# Reworking a minibinder against prefoldin subunit 1

The surface this binder covers on prefoldin subunit 1 is a beta hairpin and the helices beside it. The binder, a 63-residue miniprotein, pairs a strand with each edge of the hairpin and rests side chains on the helices.

Target sequence: MAMVQLELDDKDKESFQEMQQSVGQAQQELQMVSSKLRTREQEGKLAALTLSELQSMDDSTTAYQQVGKMFLQKPMAELKQQLSDKVDGCRKELSALTEKKAHVEEALKKVNDDFQEFIKTHLVQQATAGSS

Starting binder: SPEDRIFTLEPDGSLRDVDTGRRYEVEVLDVAIDEDGRVIYYVPVDGEEAIIVTEDPDAVLAQ

Structure prediction before any mutation:
Amino acid sequence: MAMVQLELDDKDKESFQEMQQSVGQAQQELQMVSSKLRTREQEGKLAALTLSELQSMDDSTTAYQQVGKMFLQKPMAELKQQLSDKVDGCRKELSALTEKKAHVEEALKKVNDDFQEFIKTHLVQQATAGSS
Amino acid sequence: SPEDRIFTLEPDGSLRDVDTGRRYEVEVLDVAIDEDGRVIYYVPVDGEEAIIVTEDPDAVLAQ
């Protein structure tokens, strides 16, 4: 019967901990990139919808931008330009984040594959080495 | 985030949130002028004090 519990010497314990930390760090980075990507996508969609609403209005419409508890009057053209710039900025950032996510996913796969190989190798070593 | 919220001043004098369509009645509690000459209206929003800053002092009152 193959042994399923890992019993590692001191050097192997350090390697195991380092690999485990590397997998965790890669998983955390993927979560952070994915969260930022989702947030930027939502921000871009909202900005585009708001811009569409303003474009359907009379240019003489009095408009305010809310900043906390303050409603600051701004020209309609300025608000439309700010929203257009935000939509463009979100699109560029989404493109960059999508590329970064692919790189982080590839890095996570490599670190996880290395970790799984370490475990597989040491299950065999543990079974052949016997008791410590 | 509320920092991108935009409101329009409706013909009936209310503020309308462009995204949600929610309307707020504007009841002016006080008026001031800042150092740059902009008019500041103190108004209640959801029971809390807020301000409207405008470069045209008649924009809020002249519906």

All structures and binding outcomes here are computed, with no experiment behind them. Each round is compared with the baseline, meaning the best design so far.

## The strands flanking the hairpin

Round 1 makes two substitutions, L to F at position 9 and L to V at position 15. It would seem that they leave predicted affinity far lower. In the baseline, the binder's L9 pairs with and packs against target T62, while its L15 lies on target Y64 and F71. The variant cannot be placed reliably, so its contacts offer no explanation.

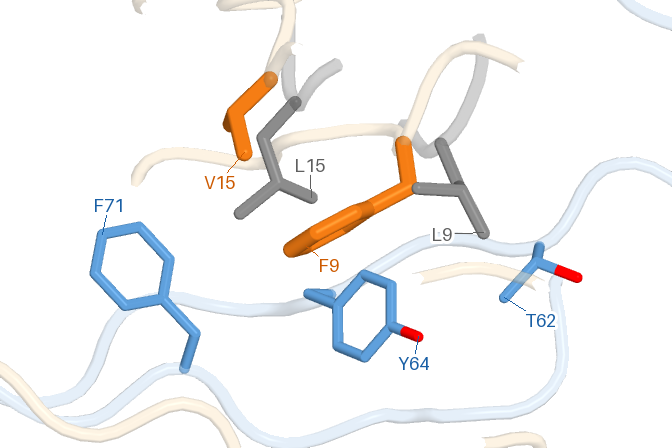
L to F at 9 and L to V at 15 near target T62, Y64 and F71, with old side chains gray, new ones orange and target residues blue. The close-ups each come from a single predicted structure, whose polar contacts are dashed; the text follows the consensus of the predictions, so the two can differ.

Round 2 tries I to V at position 6 and E to H at position 48. My guess, from the prediction, is that they weaken binding. The binder's I6 sits against target L54, L79 and L83, and its E48 forms a salt bridge with target K69. A smaller side chain and a missing negative charge could each matter, but the modelled complex is too uncertain to say.

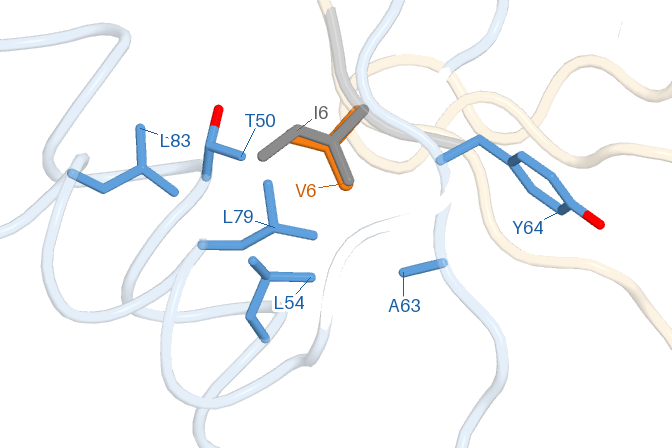
I to V at 6, with target L54, L79 and L83.

Round 3 combines V to I at position 45 with A to G at position 50. The variant's predicted binding parallels the baseline's. Isoleucine leans on target F71 as valine does, while glycine gives up alanine's packing on F71 and only grazes target K69. The pair is not kept.

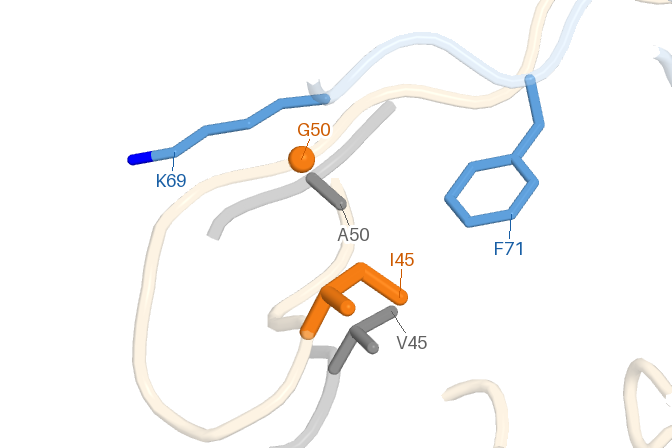
V to I at 45 and A to G at 50, with target K69 and F71.

In round 4, the binder is altered by L to M at position 9 and V to Y at position 18. Its predicted grip is thereby greatly loosened. The binder's loop residue V18 nestles against target E53, L54 and M57, where tyrosine may be too bulky. However, no trustworthy pose emerges, and L9 is replaced too, so the cause stays open.

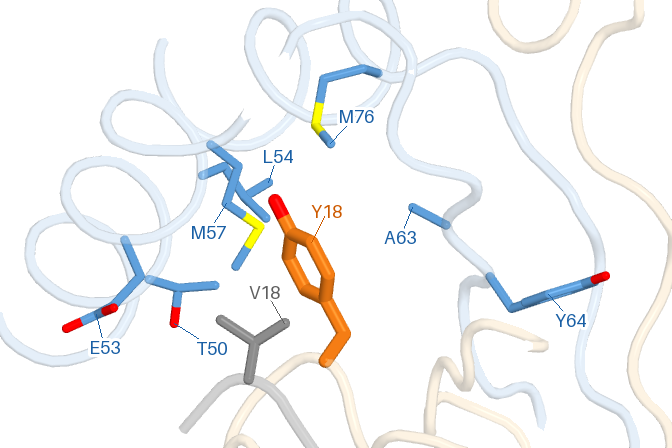
V to Y at 18, laid onto the earlier design's pose, with target E53, L54 and M57.

## The helix face and the rim

Round 5 brings D to G at position 4 and D to A at position 19. Provided both are present, the binder's hold is expected to tighten. Position 4 trades a salt bridge with target K86 for a backbone hydrogen bond with target Q66. Position 19 trades a hydrogen bond with target T50 for packing on target L49.

The binder's I6 and V18 now reach T50, and I6 gains target Q65 while leaving L83. The binder's L9 lets go of target T62. Longer strand pairing and a less polar contact with the helix plausibly outweigh the losses. This becomes the baseline.

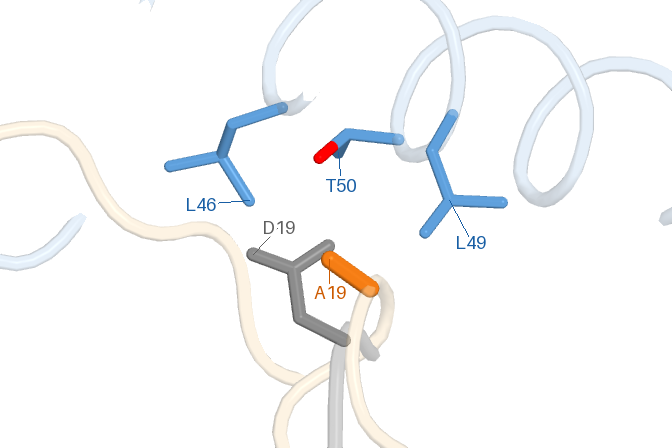
D to A at 19, with target L46, L49 and T50.

Round 6 tests E to A at position 10 and T to S at position 54. Together they appear to improve predicted binding. Position 10 has no lasting target contact either way. The binder's T54, which by now packs on target Y64, gives way to a serine that hydrogen-bonds to target Q73, and the binder's E55 adds packing on Q73. That rim may fit better, though position 10 could act indirectly. Both substitutions carry forward.

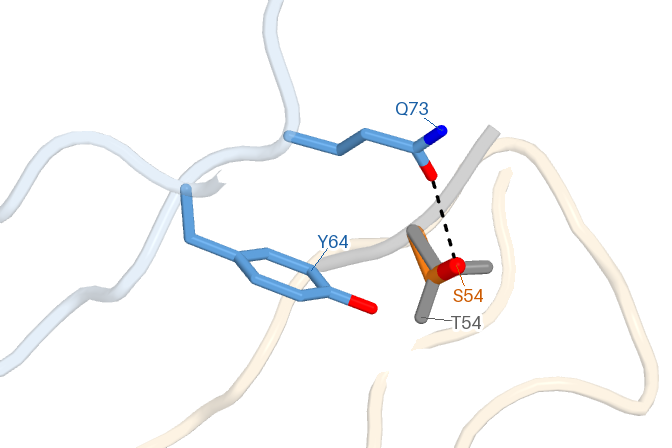
T to S at 54, with target Y64 and Q73.

## The hairpin face and the hydrophobic patch

Round 7 takes F to L at position 7 and E to P at position 55. It would seem that these lower predicted affinity. Leucine keeps the backbone pairing with target Y64 and the contact with target F71, but loses the ring's packing on target Q66. Proline has no backbone NH, and position 55's backbone hydrogen bond to target Q73 disappears. The binder's R5 moves onto Q66 and F71, apparently without making up the difference.

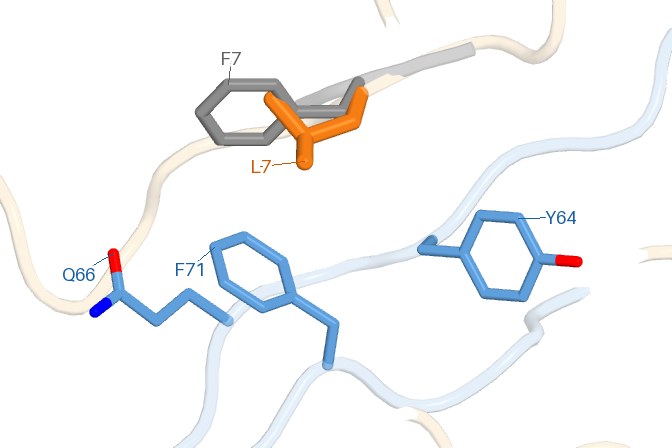
F to L at 7, with target Y64, Q66 and F71.

Round 8 pairs E to R at position 48 with A to L at position 50. Going by the model, my guess is that they weaken binding. The binder's E48 now only brushes target K69, and arginine, which shares lysine's charge, finds no stable partner. Leucine adds packing on K69, but the binder's V45, V53 and E55 lose packing on target F71, M70 and Q73, respectively. The larger side chain may nudge the strand out of place.

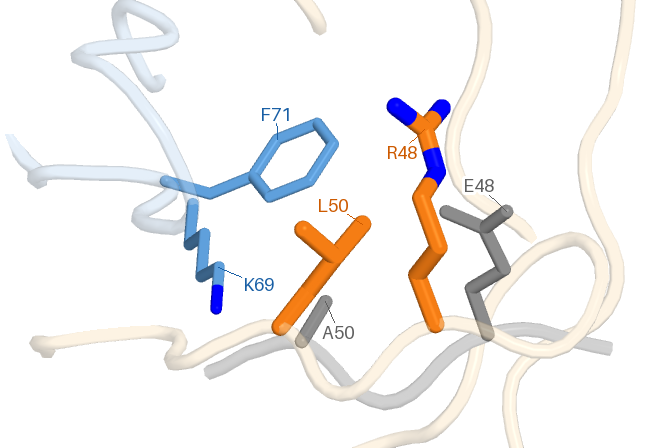
E to R at 48 and A to L at 50, with target K69 and F71.

Round 9 has I to Q at position 6 and E to M at position 48. This variant is predicted to underperform the baseline. Glutamine hydrogen-bonds to target Q65 and reaches target L83, but loses target L54, while methionine makes no consistent contact. A polar amide among leucines is a plausible cost.

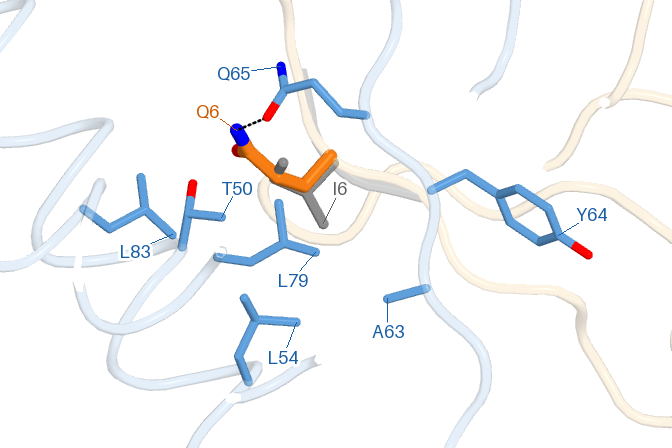
I to Q at 6, with target T50, L54, Q65, L79 and L83.

Round 10 alters the binder by R to Y at position 5 and F to L at position 7. Its modelled grip is thereby loosened. Tyrosine keeps the backbone bond to target Q66 and packs there, abandoning arginine's contact with target L46. Leucine again misses Q66, and the binder's A50 comes off target F71. The binder's L9 regains target T62, evidently to little benefit.

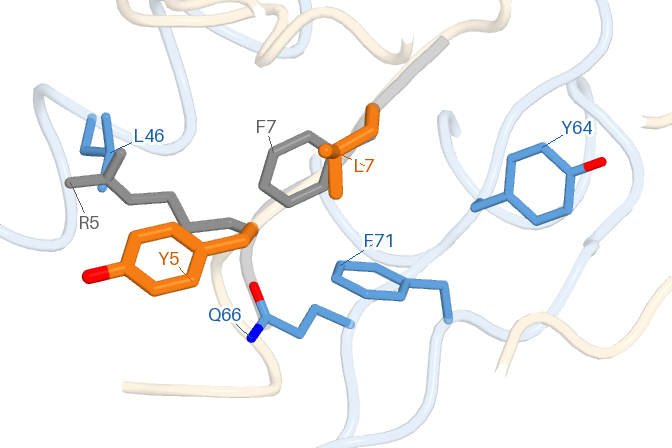
R to Y at 5 and F to L at 7, with target L46, Y64, Q66 and F71.

Round 11 introduces G to Y at position 4 and I to H at position 6. With both present, the hold is expected to loosen sharply. The baseline's G4 pairs with target Q66, and its I6 covers target T50, L54, Q65 and L79. Polar histidine may suit that patch poorly, but the variant has no dependable pose to check.

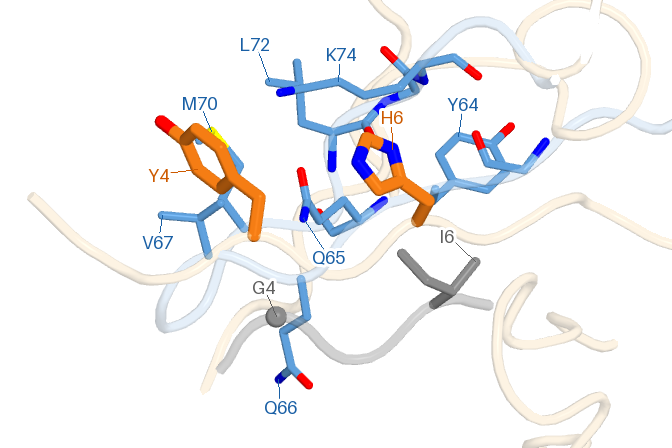
G to Y at 4 and I to H at 6, laid onto the earlier design's pose, with target Y64, Q65 and Q66.

Round 12 uses I to F at position 6 and F to M at position 7. They appear to impair predicted binding. Like glutamine, phenylalanine at 6 reaches target L83 and loses target L54. Like leucine, methionine at 7 fails to pack on target Q66. The binder's L15 and V45 also leave target F71, suggesting that hydrophobicity needs the right shape here.

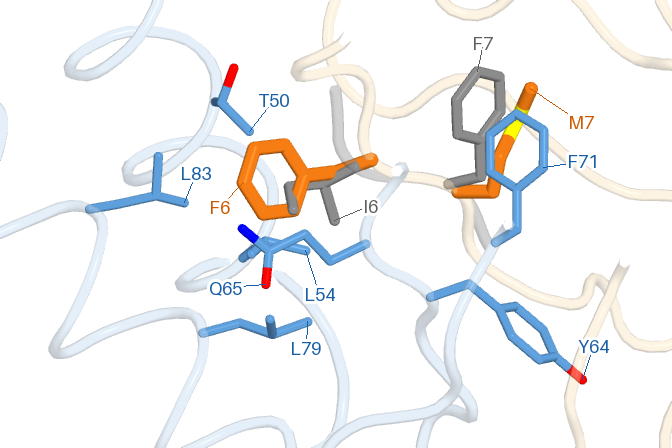
I to F at 6 and F to M at 7, with target L54, Y64, F71 and L83.

## The turn and the strand edges

Round 13 makes E to D at position 3 and D to H at position 56. It would seem that predicted affinity ends up higher. Glutamate only skims target Q66, V67 and G68, whereas the shorter aspartate hydrogen-bonds to the G68 backbone in the turn. The binder's A50 also regains target K69. Positions 54 and 56 both lose hydrogen bonds to target Q73, so the turn is the likelier source of the gain, though neither substitution is tested alone. This is the new baseline.

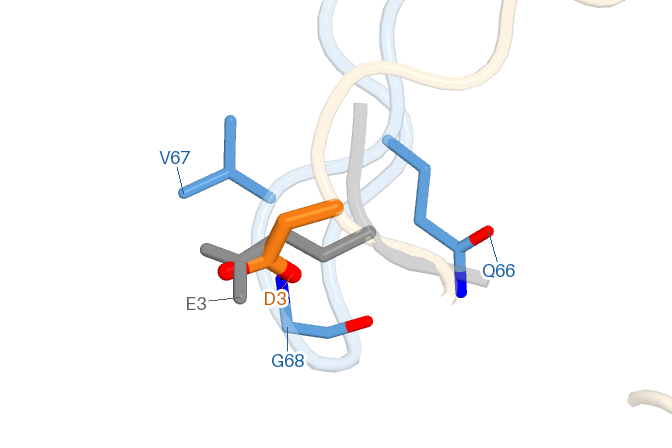
E to D at 3, with target Q66, V67 and G68.

Round 14 tries G to F at position 4 and I to V at position 6. My guess from the prediction is that binding is about unchanged. Phenylalanine gives up the backbone bond to target Q66 but packs on target Q65, L79, Q82 and L83. Valine retains target T50, L54 and L79. The binder's D3 leaves target G68 and approaches the like-charged target E43. Gains and losses may cancel, and the baseline stays.

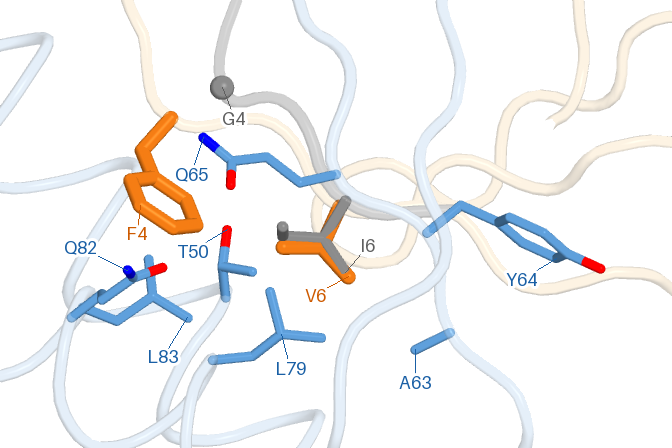
G to F at 4 and I to V at 6, with target T50, Q65, L79, Q82 and L83.

Round 15 combines E to M at position 49 with I to M at position 51. The variant's computed binding parallels the baseline's. Position 49 hardly meets target K69 either way. Position 51 keeps its backbone bonds to target K69 and F71 and its packing on target M70, which probably explains the tolerance. Neither substitution is adopted.

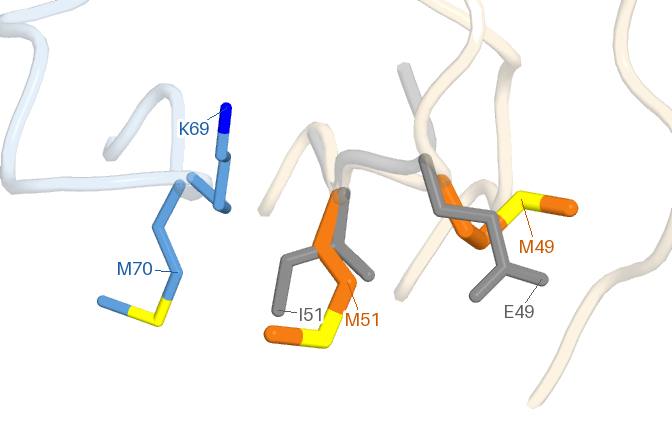
E to M at 49 and I to M at 51, with target K69 and M70.

In round 16, the binder is altered by L to I at position 9 and V to K at position 53. Its predicted grip is thereby loosened. Isoleucine firms up a faint contact with target Y64, and lysine keeps valine's backbone pairing and its packing on target M70 and L72. The contacts don't explain the drop, although a charge beside those greasy residues could be costly.

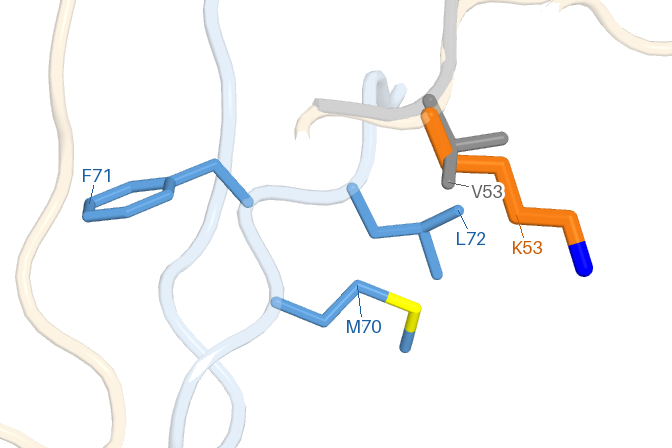
V to K at 53, with target M70, F71 and L72.

## The whole interface

The best design is the round 13 baseline, which carries the substitutions from rounds 5, 6 and 13. It is confidently modelled and predicted to bind far better than the start.

Final binder: SPDGRIFTLAPDGSLRDVATGRRYEVEVLDVAIDEDGRVIYYVPVDGEEAIIVSEHPDAVLAQ

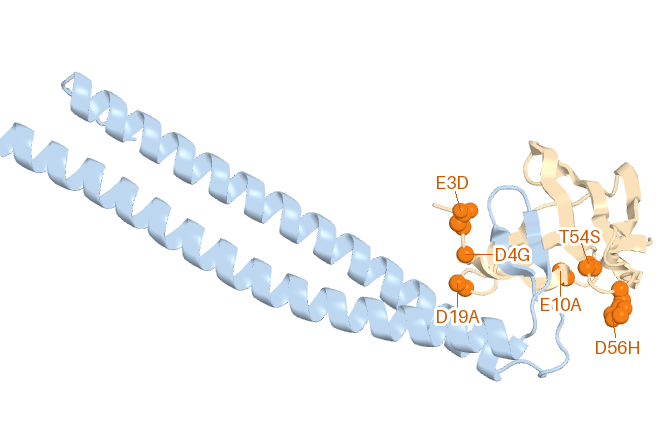
The final complex, with the target pale blue, the binder pale orange and side chains that differ from the start as orange spheres.

The predictions favor backbone pairing along both hairpin edges: binder positions 4, 5 and 7 with target Q66 and Y64, and positions 51 and 53 with target K69, F71 and Q73. Target F71 is best surrounded by hydrophobic side chains, with phenylalanine at binder position 7 supported by L15, V45, A50 and I52. Against the target's helices, they favor a branched aliphatic residue at 6 that reaches L54, valine at 18 and alanine at 19. At the rim, short polar side chains fit, with aspartate at 3 meeting target G68 and serine at 54 now bonding to target Y64.

Since every round pairs its substitutions, the cautions are inferences. The predictions lean against polar or aromatic residues at binder position 6, losing the ring at 7, bulk at 18 or 50, lysine at 53 and proline at 55. Every variant replacing the binder's L9 or E48 also fares worse, so both are best left alone despite their faint final contacts.